# Substitutions in a minibinder against a VacJ family lipoprotein

The target is a VacJ family lipoprotein from Betaproteobacteria.

Target sequence: MRTHLTLIVVAALALTGCATGTNPADPYESFNRGVYKFNDVLDKAVAKPVAQGYEKVMPALGKVMVNNFFSNIDDVVTTLNDLLQLKIRQACSDGVRVIFNSTLGIAGLINVTSRLEKHHEDFGQTLGYWGAGPGPYLMLPILGPSDLRDGAGLAVDTVEGPIGFITPVATRNGLYVAEEINIRAQLLDSEKVMDEATLDRYDFIRNAYLLHRQSMVYDGNPPRQKYDDEGDDPADSPMPTQSGQPAK

Starting minibinder sequence: SEEERKKVVKKMMKLIKKIKKAIKNGDKKKLKKLMKEIEKLREEVKKMDGYEPLAIILKMILKELEKILKSN

Co-folded model of the target and the binder:
Amino acid sequence: MRTHLTLIVVAALALTGCATGTNPADPYESFNRGVYKFNDVLDKAVAKPVAQGYEKVMPALGKVMVNNFFSNIDDVVTTLNDLLQLKIRQACSDGVRVIFNSTLGIAGLINVTSRLEKHHEDFGQTLGYWGAGPGPYLMLPILGPSDLRDGAGLAVDTVEGPIGFITPVATRNGLYVAEEINIRAQLLDSEKVMDEATLDRYDFIRNAYLLHRQSMVYDGNPPRQKYDDEGDDPADSPMPTQSGQPAK
Amino acid sequence: SEEERKKVVKKMMKLIKKIKKAIKNGDKKKLKKLMKEIEKLREEVKKMDGYEPLAIILKMILKELEKILKSN
């Protein structure tokens, strides 16, 4: 029922928005573009150069270990959200990943559970499971693309995630920075392709985010719509590997 | 692997440049051919672990090409 109402509202806004040229999912576009400009300046001045330096100086094994470490932290959050979504089989699998990688994998640096599929679940997806629509698109300062639902979900996941419980502030904030460097470094190649494909980075990033989040929340089976979301049919689902594509 | 990702990126960059040229020339037959190549690459990339950002980019490109072909 809420999905049908959300689709009807979005469709109605798209019809009225054609005259103005605004995307109905992005009613705050001018604000979001301003935040994007701030994020872009910060990225060009600091985040991108640091990520490029990390890619250049970190040996391949080290990059794998850092990624495994943060993947294991993500598995903790994913396991909790699996349970909140009543995906018990997935929760057991993800929990086993956490236990083995944290112990035999030396705090997650070594992935000893490659036979168990990695999933990604977050509280934004949990809220969507309970029927909450995404709300308006929001570009968050420093944190990047989001929406009302998933921004609130990010706050919950951050507070309840393993890093959030670390008492020394310097250690906690250092881990958050290291996580962002790791993530930004992994996007360097994709950024090159994105820049070749589009002239308006803001629009491209927004649309990619919305398409990705819709797929993650509905396990690759989004409601059918008349605009850019209509490409997410059962043939695209589940996304084969990854973040937030639960089997159930 | 890092090597495989760089090969996919290079192939995507080449295809995007061909698409831009076909759009500039108004060559709809070439655009349809390139769209099929993008679809094939997307299916290949979807099978690769950790390549989701590239798969999303390919899907976005396909949606834009469909709009261009339908508008004429």
């Amino acid at each position: 029922m809420r999905t049908h109402l959300t689709l009807i509202v979005v469709a109605a806004l798209a019809l009225t928005g054609c005259a103005t040229g605004t995307n109905p999912a992005d009613p705050y576009e001018s604000f979001n573009r301003g935040v994007y400009k701030f994020n872009d300046v910060l990225d060009k001045a600091v985040a991108k150069p640091v990520a490029q330096g990390y890619e250049k100086v970190m040996p391949a094994l080290g990059k794998v270990m850092v990624n495994n470490f943060f993947s294991n932290i993500d598995d903790v959050v994913t396991t909790l959200n699996d349970l909140l979504q009543l995906k018990i089989r997935q929760a057991c699998s993800d929990g086993v990943r956490v236990i083995f990688n944290s112990t035999l994998g030396i705090a997650g640096l070594i992935n000893v559970t490659s036979r168990l599929e990695k999933h990604h679940e977050d509280f934004g997806q949990t809220l969507g499971y309970w029927g909450a629509g995404p709300g308006p698109y929001l570009m968050l300062p420093i944190l990047g693309p989001s929406d009302l639902r998933d921004g609130a979900g990010l706050a919950v996941d951050t507070v309840e995630g393993p890093i959030g419980f670390i008492t020394p502030v310097a250690t906690r904030n250092g881990l958050y920075v290291a996580e962002e460097i790791n993530i930004r470094a992994q996007l360097l190649d994709s950024e090159k392709v994105m820049d070749e494909a589009t002239l308006d980075r803001y629009d491209f990033i927004r649309n990619a985010y919305l398409l990705h989040r819709q797929s993650m929340v509905y396990d690759g089976n989004p409601p059918r719509q008349k605009y850019d979301d209509e490409g997410d049919d059962p043939a695209d689902s589940p996304m084969p590997t990854q973040s937030g594509q639960p089997a159930k | 692997s890092e090597e495989e990702r760089k090969k996919v990126v290079k192939k995507m960059m080449k295809l995007i440049k061909k698409i831009k040229k076909a759009i500039k020339n108004g060559d709809k037959k070439k655009l349809k051919k390139l769209m099929k190549e993008i679809e094939k690459l997307r299916e290949e990339v979807k099978k690769m672990d950790g390549y989701e950002p590239l798969a999303i980019i390919l899907k976005m490109i396909l949606k834009e090409l469909e709009k261009i072909l339908k508008s004429n």

All structures and outcomes here are computed, by comparing the scores of predicted interfaces, rather than measured.

## The charged face of helix 1 and the periphery

The first trial applies R5K+K17R+K46I to the starting design, the initial baseline. Binder Arg5 forms a salt bridge with target Asp189, binder Lys17 rests against target Glu196, and binder Lys46 grazes target Thr241. Predicted binding is essentially unchanged, and the baseline stays. The new Arg17 gains a salt bridge to target Glu196, while the new Lys5 trades its bridge for a hydrogen bond to the backbone of target Gln186. The gain and loss may cancel.

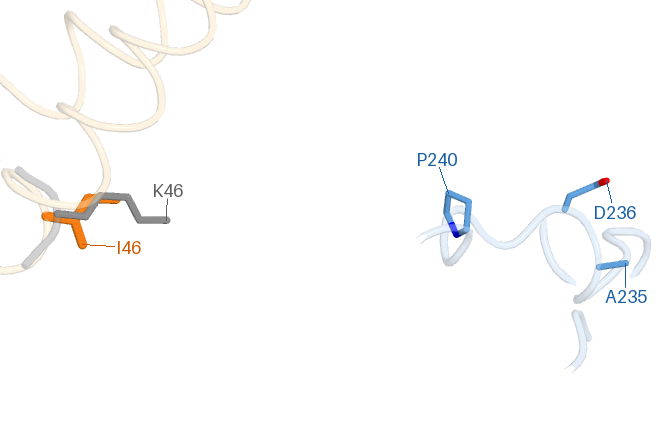
K46I is shown near target Ala235, Asp236 and Pro240, with the old side chain gray, the new one orange and target residues blue. Here and below, any dashes link polar atoms that lie close in one sampled model; the description keeps to bonds found in a majority of the models.

In I16V+K30R+M35Y, only binder Ile16 starts at the interface, against target Glu196 and Ala197. The calculation has no clear preference, so the substitutions are dropped. Valine reaches the same target residues despite being a carbon smaller, and both helix 2 positions remain without a lasting partner.

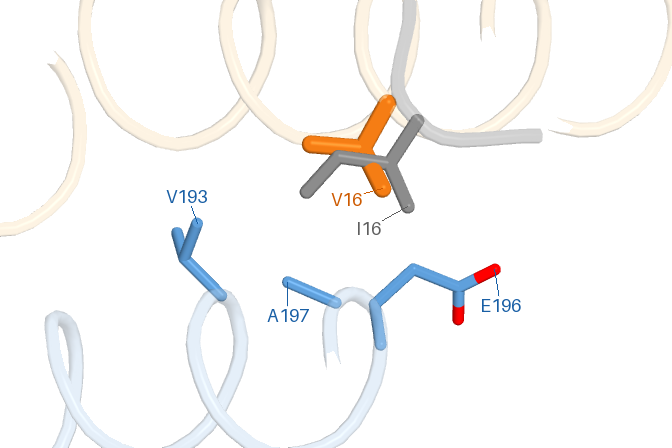
I16V is shown with target Val193, Glu196 and Ala197.

E39D+K63L alters binder Glu39, which has no regular target contact, and binder Lys63, which brushes target Leu211 and Glu230 from helix 3. The variant scores level with the baseline and is not kept. Neither new residue engages the target, and binder Ile61 loses contact with target Ala197 as the pose shifts, suggesting that these contacts contribute little.

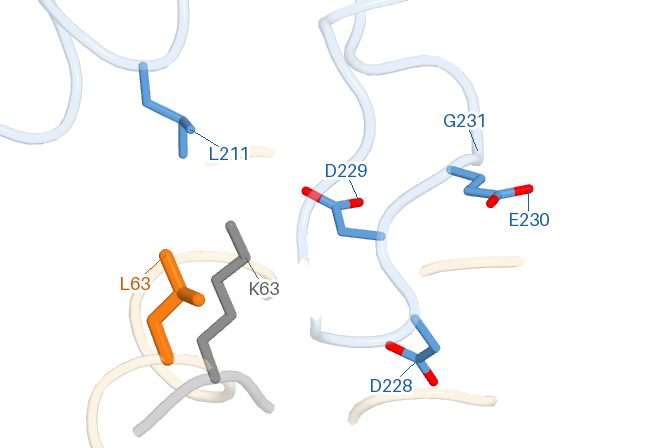
K63L is shown beside target Leu211 and the stretch from Asp228 to Gly231.

## The hydrophobic surface and its charged rim

V9Y+M48I+K59H replaces binder Val9, which lies against target Val193, binder Met48, a loop residue with no stable target contact, and binder Lys59, which leans on target Leu211. The set is predicted to weaken binding greatly and is discarded. In a shifted pose, the new Tyr9 spreads over target Asp189, Lys192 and Val193, and the new His59 still meets target Leu211. Target Asp189 gains a hydrogen bond from binder Tyr51 but loses its salt bridge to binder Arg5. The bulky ring may displace helix 1, although its effect is not isolated.

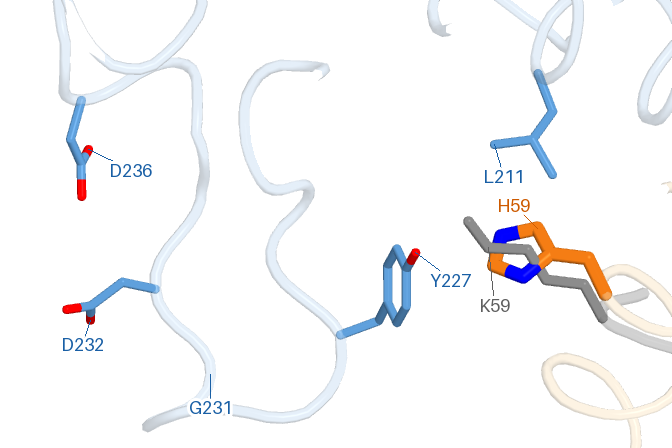
K59H is shown with target Leu211, Tyr227, Gly231, Asp232 and Asp236.

The next trial, V9S+E52K+I61S, changes binder Val9 and Ile61, which contact target Val193 and Ala197 respectively, and binder Glu52, which skims target His212. This is a much poorer predicted binder and is set aside. No reliable pose emerges, so its contacts cannot be read. Two small polar serines plausibly remove nonpolar surface needed for the interface or for the binder's own fold.

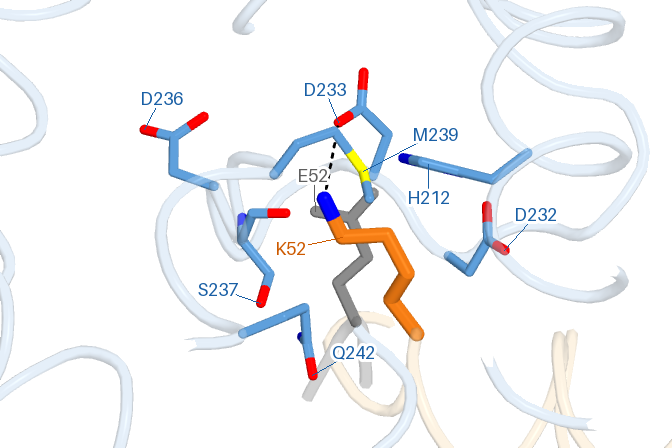
E52K is shown among target residues including His212, Asp232, Asp233 and Asp236.

K46I+E52N concerns two glancing contacts, binder Lys46 with target Thr241 and binder Glu52 with target His212. The score hardly moves, and the baseline stands. Neither replacement holds a target contact, so both original side chains appear dispensable. Loss of Glu52 alone is therefore unlikely to explain the preceding trial, though reversing its charge could have mattered.

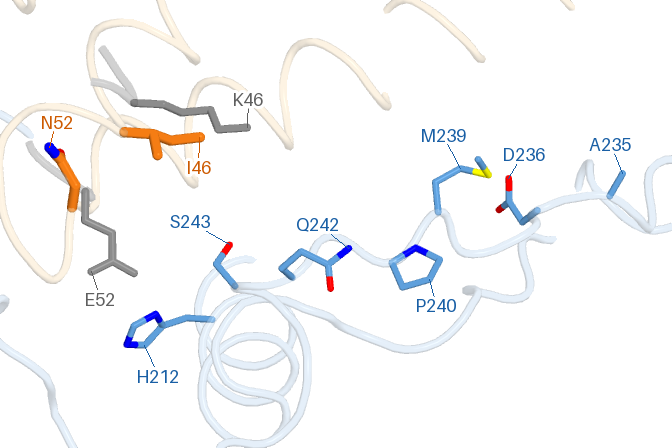
K46I+E52N is shown with nearby target residues, including His212, Asp236 and Pro240.

V9N+K46W+M60W revisits binder Val9, on target Val193, and the peripheral binder Lys46. It also replaces binder Met60, which lies across target Phe204, Asn207 and Ala208. The calculation strongly disfavors the combination, which is not adopted. The binder can no longer be placed with confidence. Asparagine may be too polar for its neighbor, and a rigid indole may not fit where flexible methionine does.

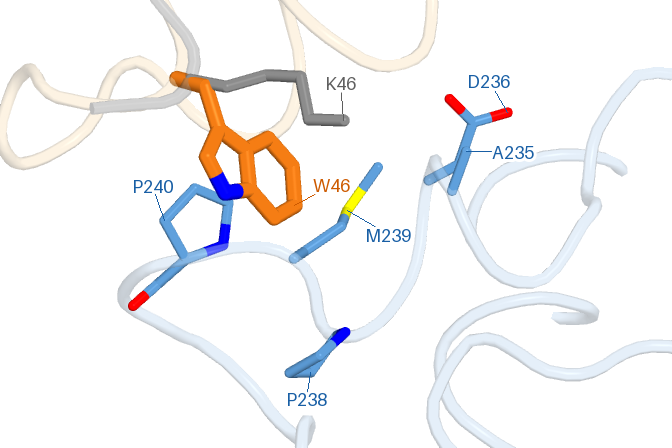
K46W is shown with the variant laid onto the baseline pose, near target Ala235, Asp236 and Pro238 to Pro240.

R5M+K20E acts on two basic residues of helix 1. Binder Arg5 pairs with target Asp189, while binder Lys20 forms a salt bridge with target Glu196 and hydrogen-bonds to its backbone. The variant is far inferior by the score, leaving the baseline in place. With no dependable pose, the likely explanation rests on chemistry: neither salt bridge can form, and the new glutamate would face another acid.

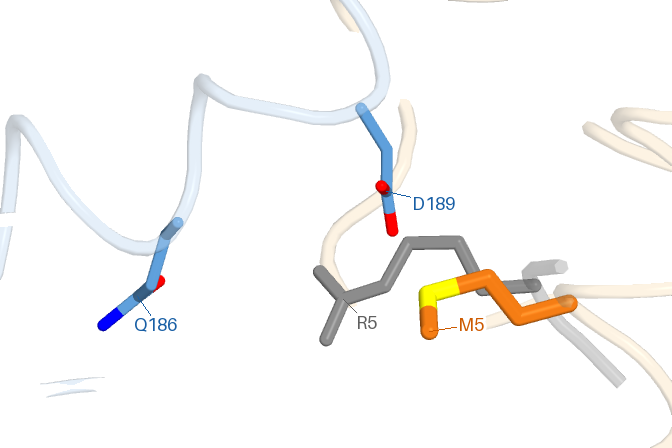
R5M is shown with the variant laid onto the baseline pose, beside target Gln186 and Asp189.

I57M+K59R+K63R lies wholly in helix 3. Binder Ile57 nestles among target Ser190, Val193, Met194 and Phe204, binder Lys59 contacts target Leu211, and binder Lys63 lightly touches target Leu211 and Glu230. These substitutions are predicted to impair binding severely and are not retained. The pose shifts, yet the new Met57 and Arg59 keep the same partners and Arg63 remains marginal, so the contacts do not explain the loss. One possibility is that branched isoleucine fits this site more snugly than methionine.

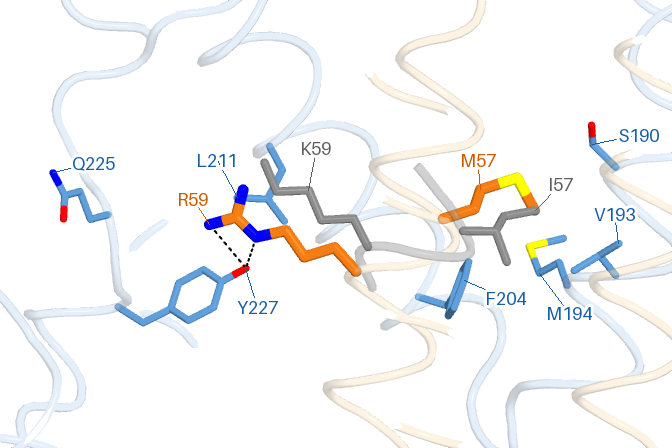
I57M+K59R is shown with target residues including Ser190, Val193, Met194, Phe204 and Leu211.

V9W+R42K exchanges binder Val9, on target Val193, and binder Arg42, which has no consistent target partner. Predicted binding is much weaker, and the pair is discarded. The model finds no convincing pose. Since R42K preserves charge at a position without a contact, the likelier cause is a tryptophan too large for the space valine occupies.

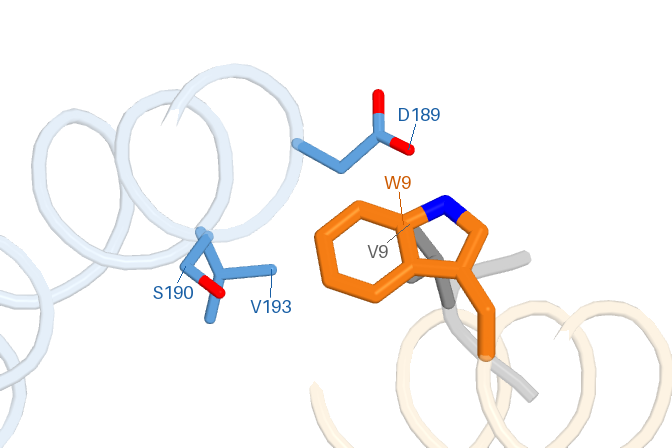
V9W is shown against target Asp189, Ser190 and Val193.

## Along the target helix from Asp189 to Glu196

M13I+K17R changes successive turns of helix 1, where binder Met13 contacts target Val193 and Glu196 and binder Lys17 also meets Glu196. The pair is predicted to strengthen binding and becomes the baseline. The new Ile13 keeps methionine's partners and adds target Lys192, while Arg17 forms a salt bridge to target Glu196. The accompanying shift brings binder Lys6 near the like charge of target Lys192 and separates binder Ile61 from target Ala197. Better packing and charge pairing may outweigh these costs. K17R made the same bridge in the first trial without a net gain, but neither substitution has been tested alone.

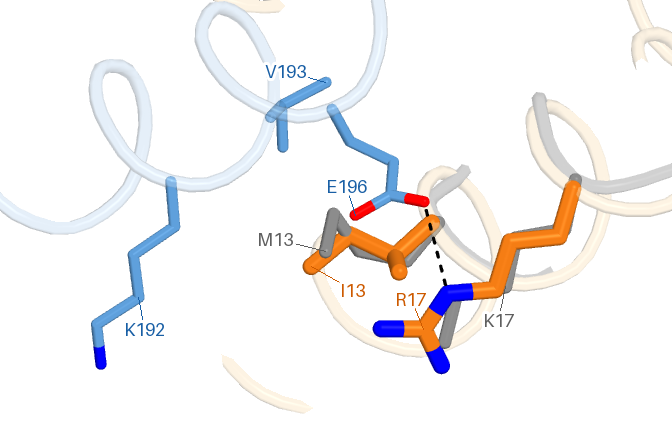
M13I+K17R is shown with target Lys192, Val193 and Glu196.

V9T+M35F+R42Y starts from this baseline, in which binder Val9 touches target Asp189 and Val193, binder Arg42 pairs with target Asp232, and binder Met35 has no regular target contact. The result is a better predicted binder, and all three substitutions are carried forward. Threonine retains valine's partners, neither aromatic residue engages the target, and binder Leu54 now reaches target Val193. Threonine's valine-like shape and added hydroxyl may suit a site between an acid and a nonpolar residue. The helix 2 substitutions could equally act by adjusting the binder's own packing.

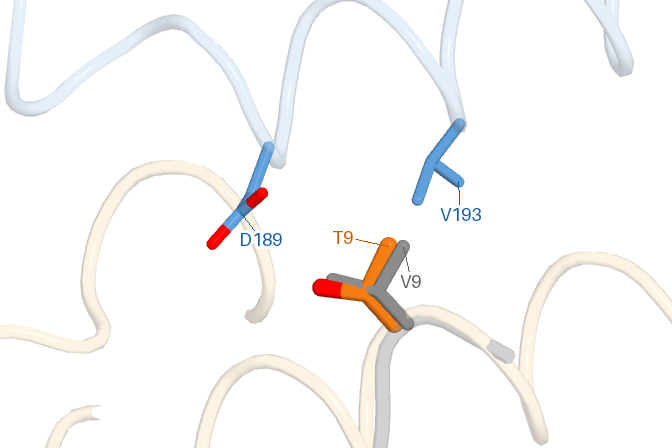
V9T is shown beside target Asp189 and Val193.

## The outer surface and the contacts near Asp189 and His212

K18Q+E37K+K63L replaces binder Lys18 and Glu37, both without steady target partners, and binder Lys63, which now rests on target Leu211. The calculation rates the variant about equal to the baseline, which is retained. The new leucine only grazes Leu211 and the other two positions stay uninvolved, again suggesting that binder position 63 matters little.

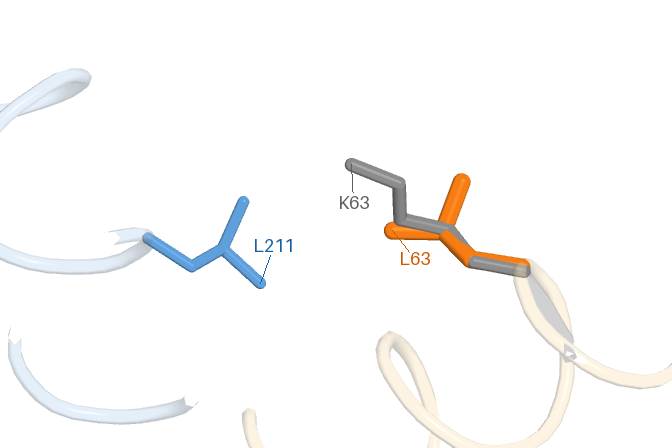
K63L is shown near target Leu211, with the baseline binder laid onto the new pose.

R5Q+I56L changes binder Arg5, the salt-bridge partner of target Asp189, and binder Ile56, which sits against target Ala208 and His212. No appreciable change in binding is predicted, and neither substitution is kept. Glutamine hydrogen-bonds to Asp189, and leucine preserves isoleucine's contacts while adding target Leu211. Each appears to offer a workable substitute for the original interaction.

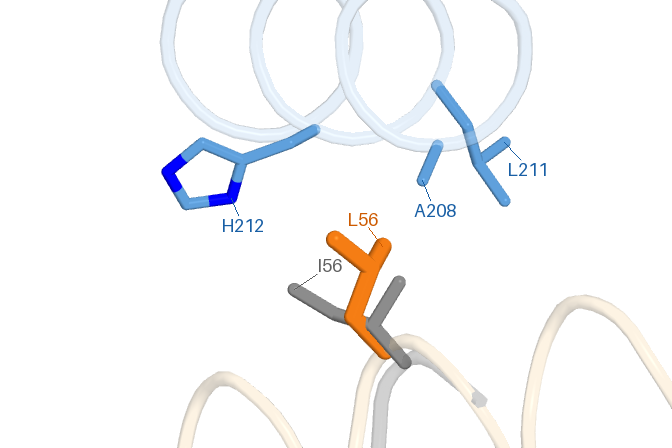
I56L is shown with target Ala208, Leu211 and His212.

K24M+E43K involves binder Lys24 on helix 1 and Glu43 on helix 2, neither in sustained contact with the target. The variant is neither superior nor inferior by the score, so the baseline holds. The new methionine finds no partner, and the new lysine only brushes target Glu230, probably too loosely to matter.

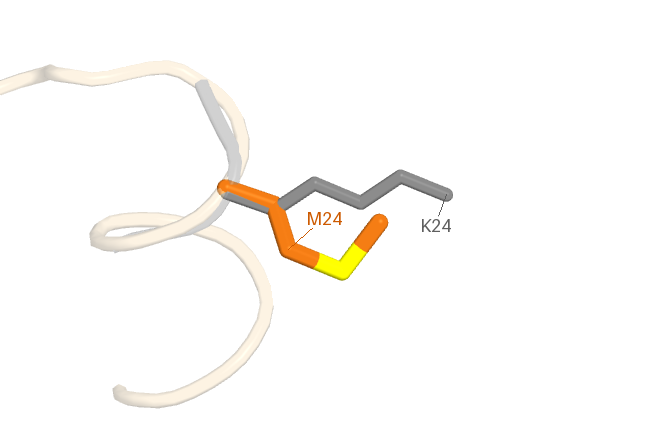
K24M is shown with the baseline binder laid onto the new pose and no target residue close enough to draw.

T9H+I56N replaces binder Thr9, against target Asp189 and Val193, and binder Ile56, against target Ala208 and His212. The pair is heavily disfavored by the calculation and is dropped. No trustworthy pose is available to show new contacts. Histidine may crowd position 9, as suspected for the other rings tried there, while asparagine would remove nonpolar packing from helix 3.

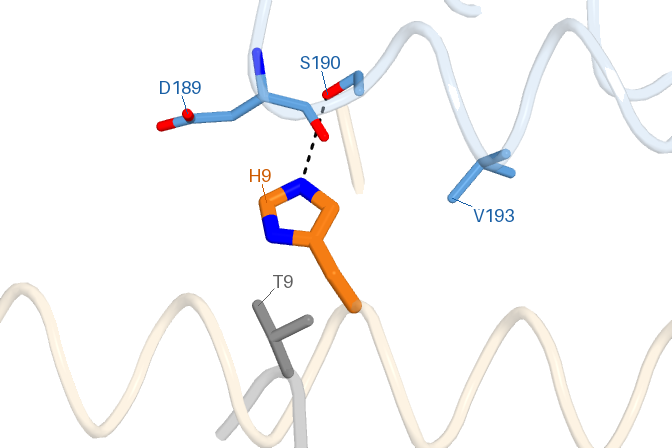
T9H is shown with target Asp189, Ser190 and Val193.

## The interface as a whole

The best design carries V9T+M13I+K17R+M35F+R42Y. It is superior to the starting design by the score, and its interface is predicted with confidence.

Final sequence: SEEERKKVTKKMIKLIRKIKKAIKNGDKKKLKKLFKEIEKLYEEVKKMDGYEPLAIILKMILKELEKILKSN

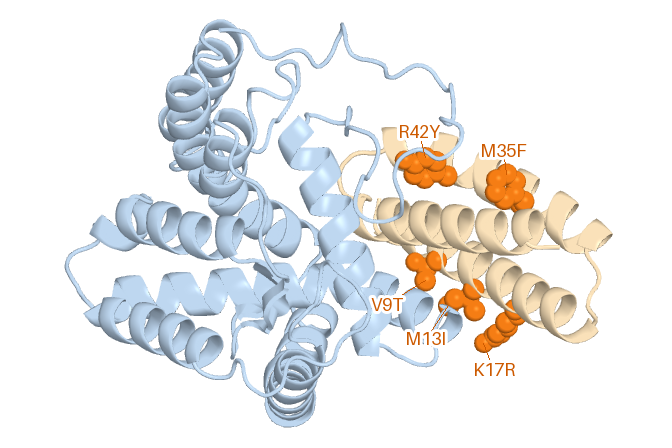
The final complex is shown with the target pale blue, the binder pale orange and the side chains that differ from the start as orange spheres.

The predictions favor a binder that covers the target's nonpolar surface around Val193 and Phe204 with helices 1 and 3. On binder helix 1, this means nonpolar side chains at positions 12, 13 and 16 and a small, β-branched valine or threonine at position 9. On helix 3, it means Pro53, Leu54, isoleucine or leucine at 56, Ile57 and Met60, with Lys59 lying against target Leu211.

Beside this surface, the predictions favor partners for the target's acids. Binder Arg17 and Lys20 pair with target Glu196, and binder Arg5 and Lys6 with target Asp189, although a hydrogen-bond donor seems sufficient at position 5. Binder positions 46 and 63 appear more tolerant.

Because substitutions were always combined, the features to avoid are inferences: rings or polar residues lacking valine's shape at binder position 9, an acid at 20, small polar residues at 56 or 61, methionine at 57, and a bulky aromatic at 60.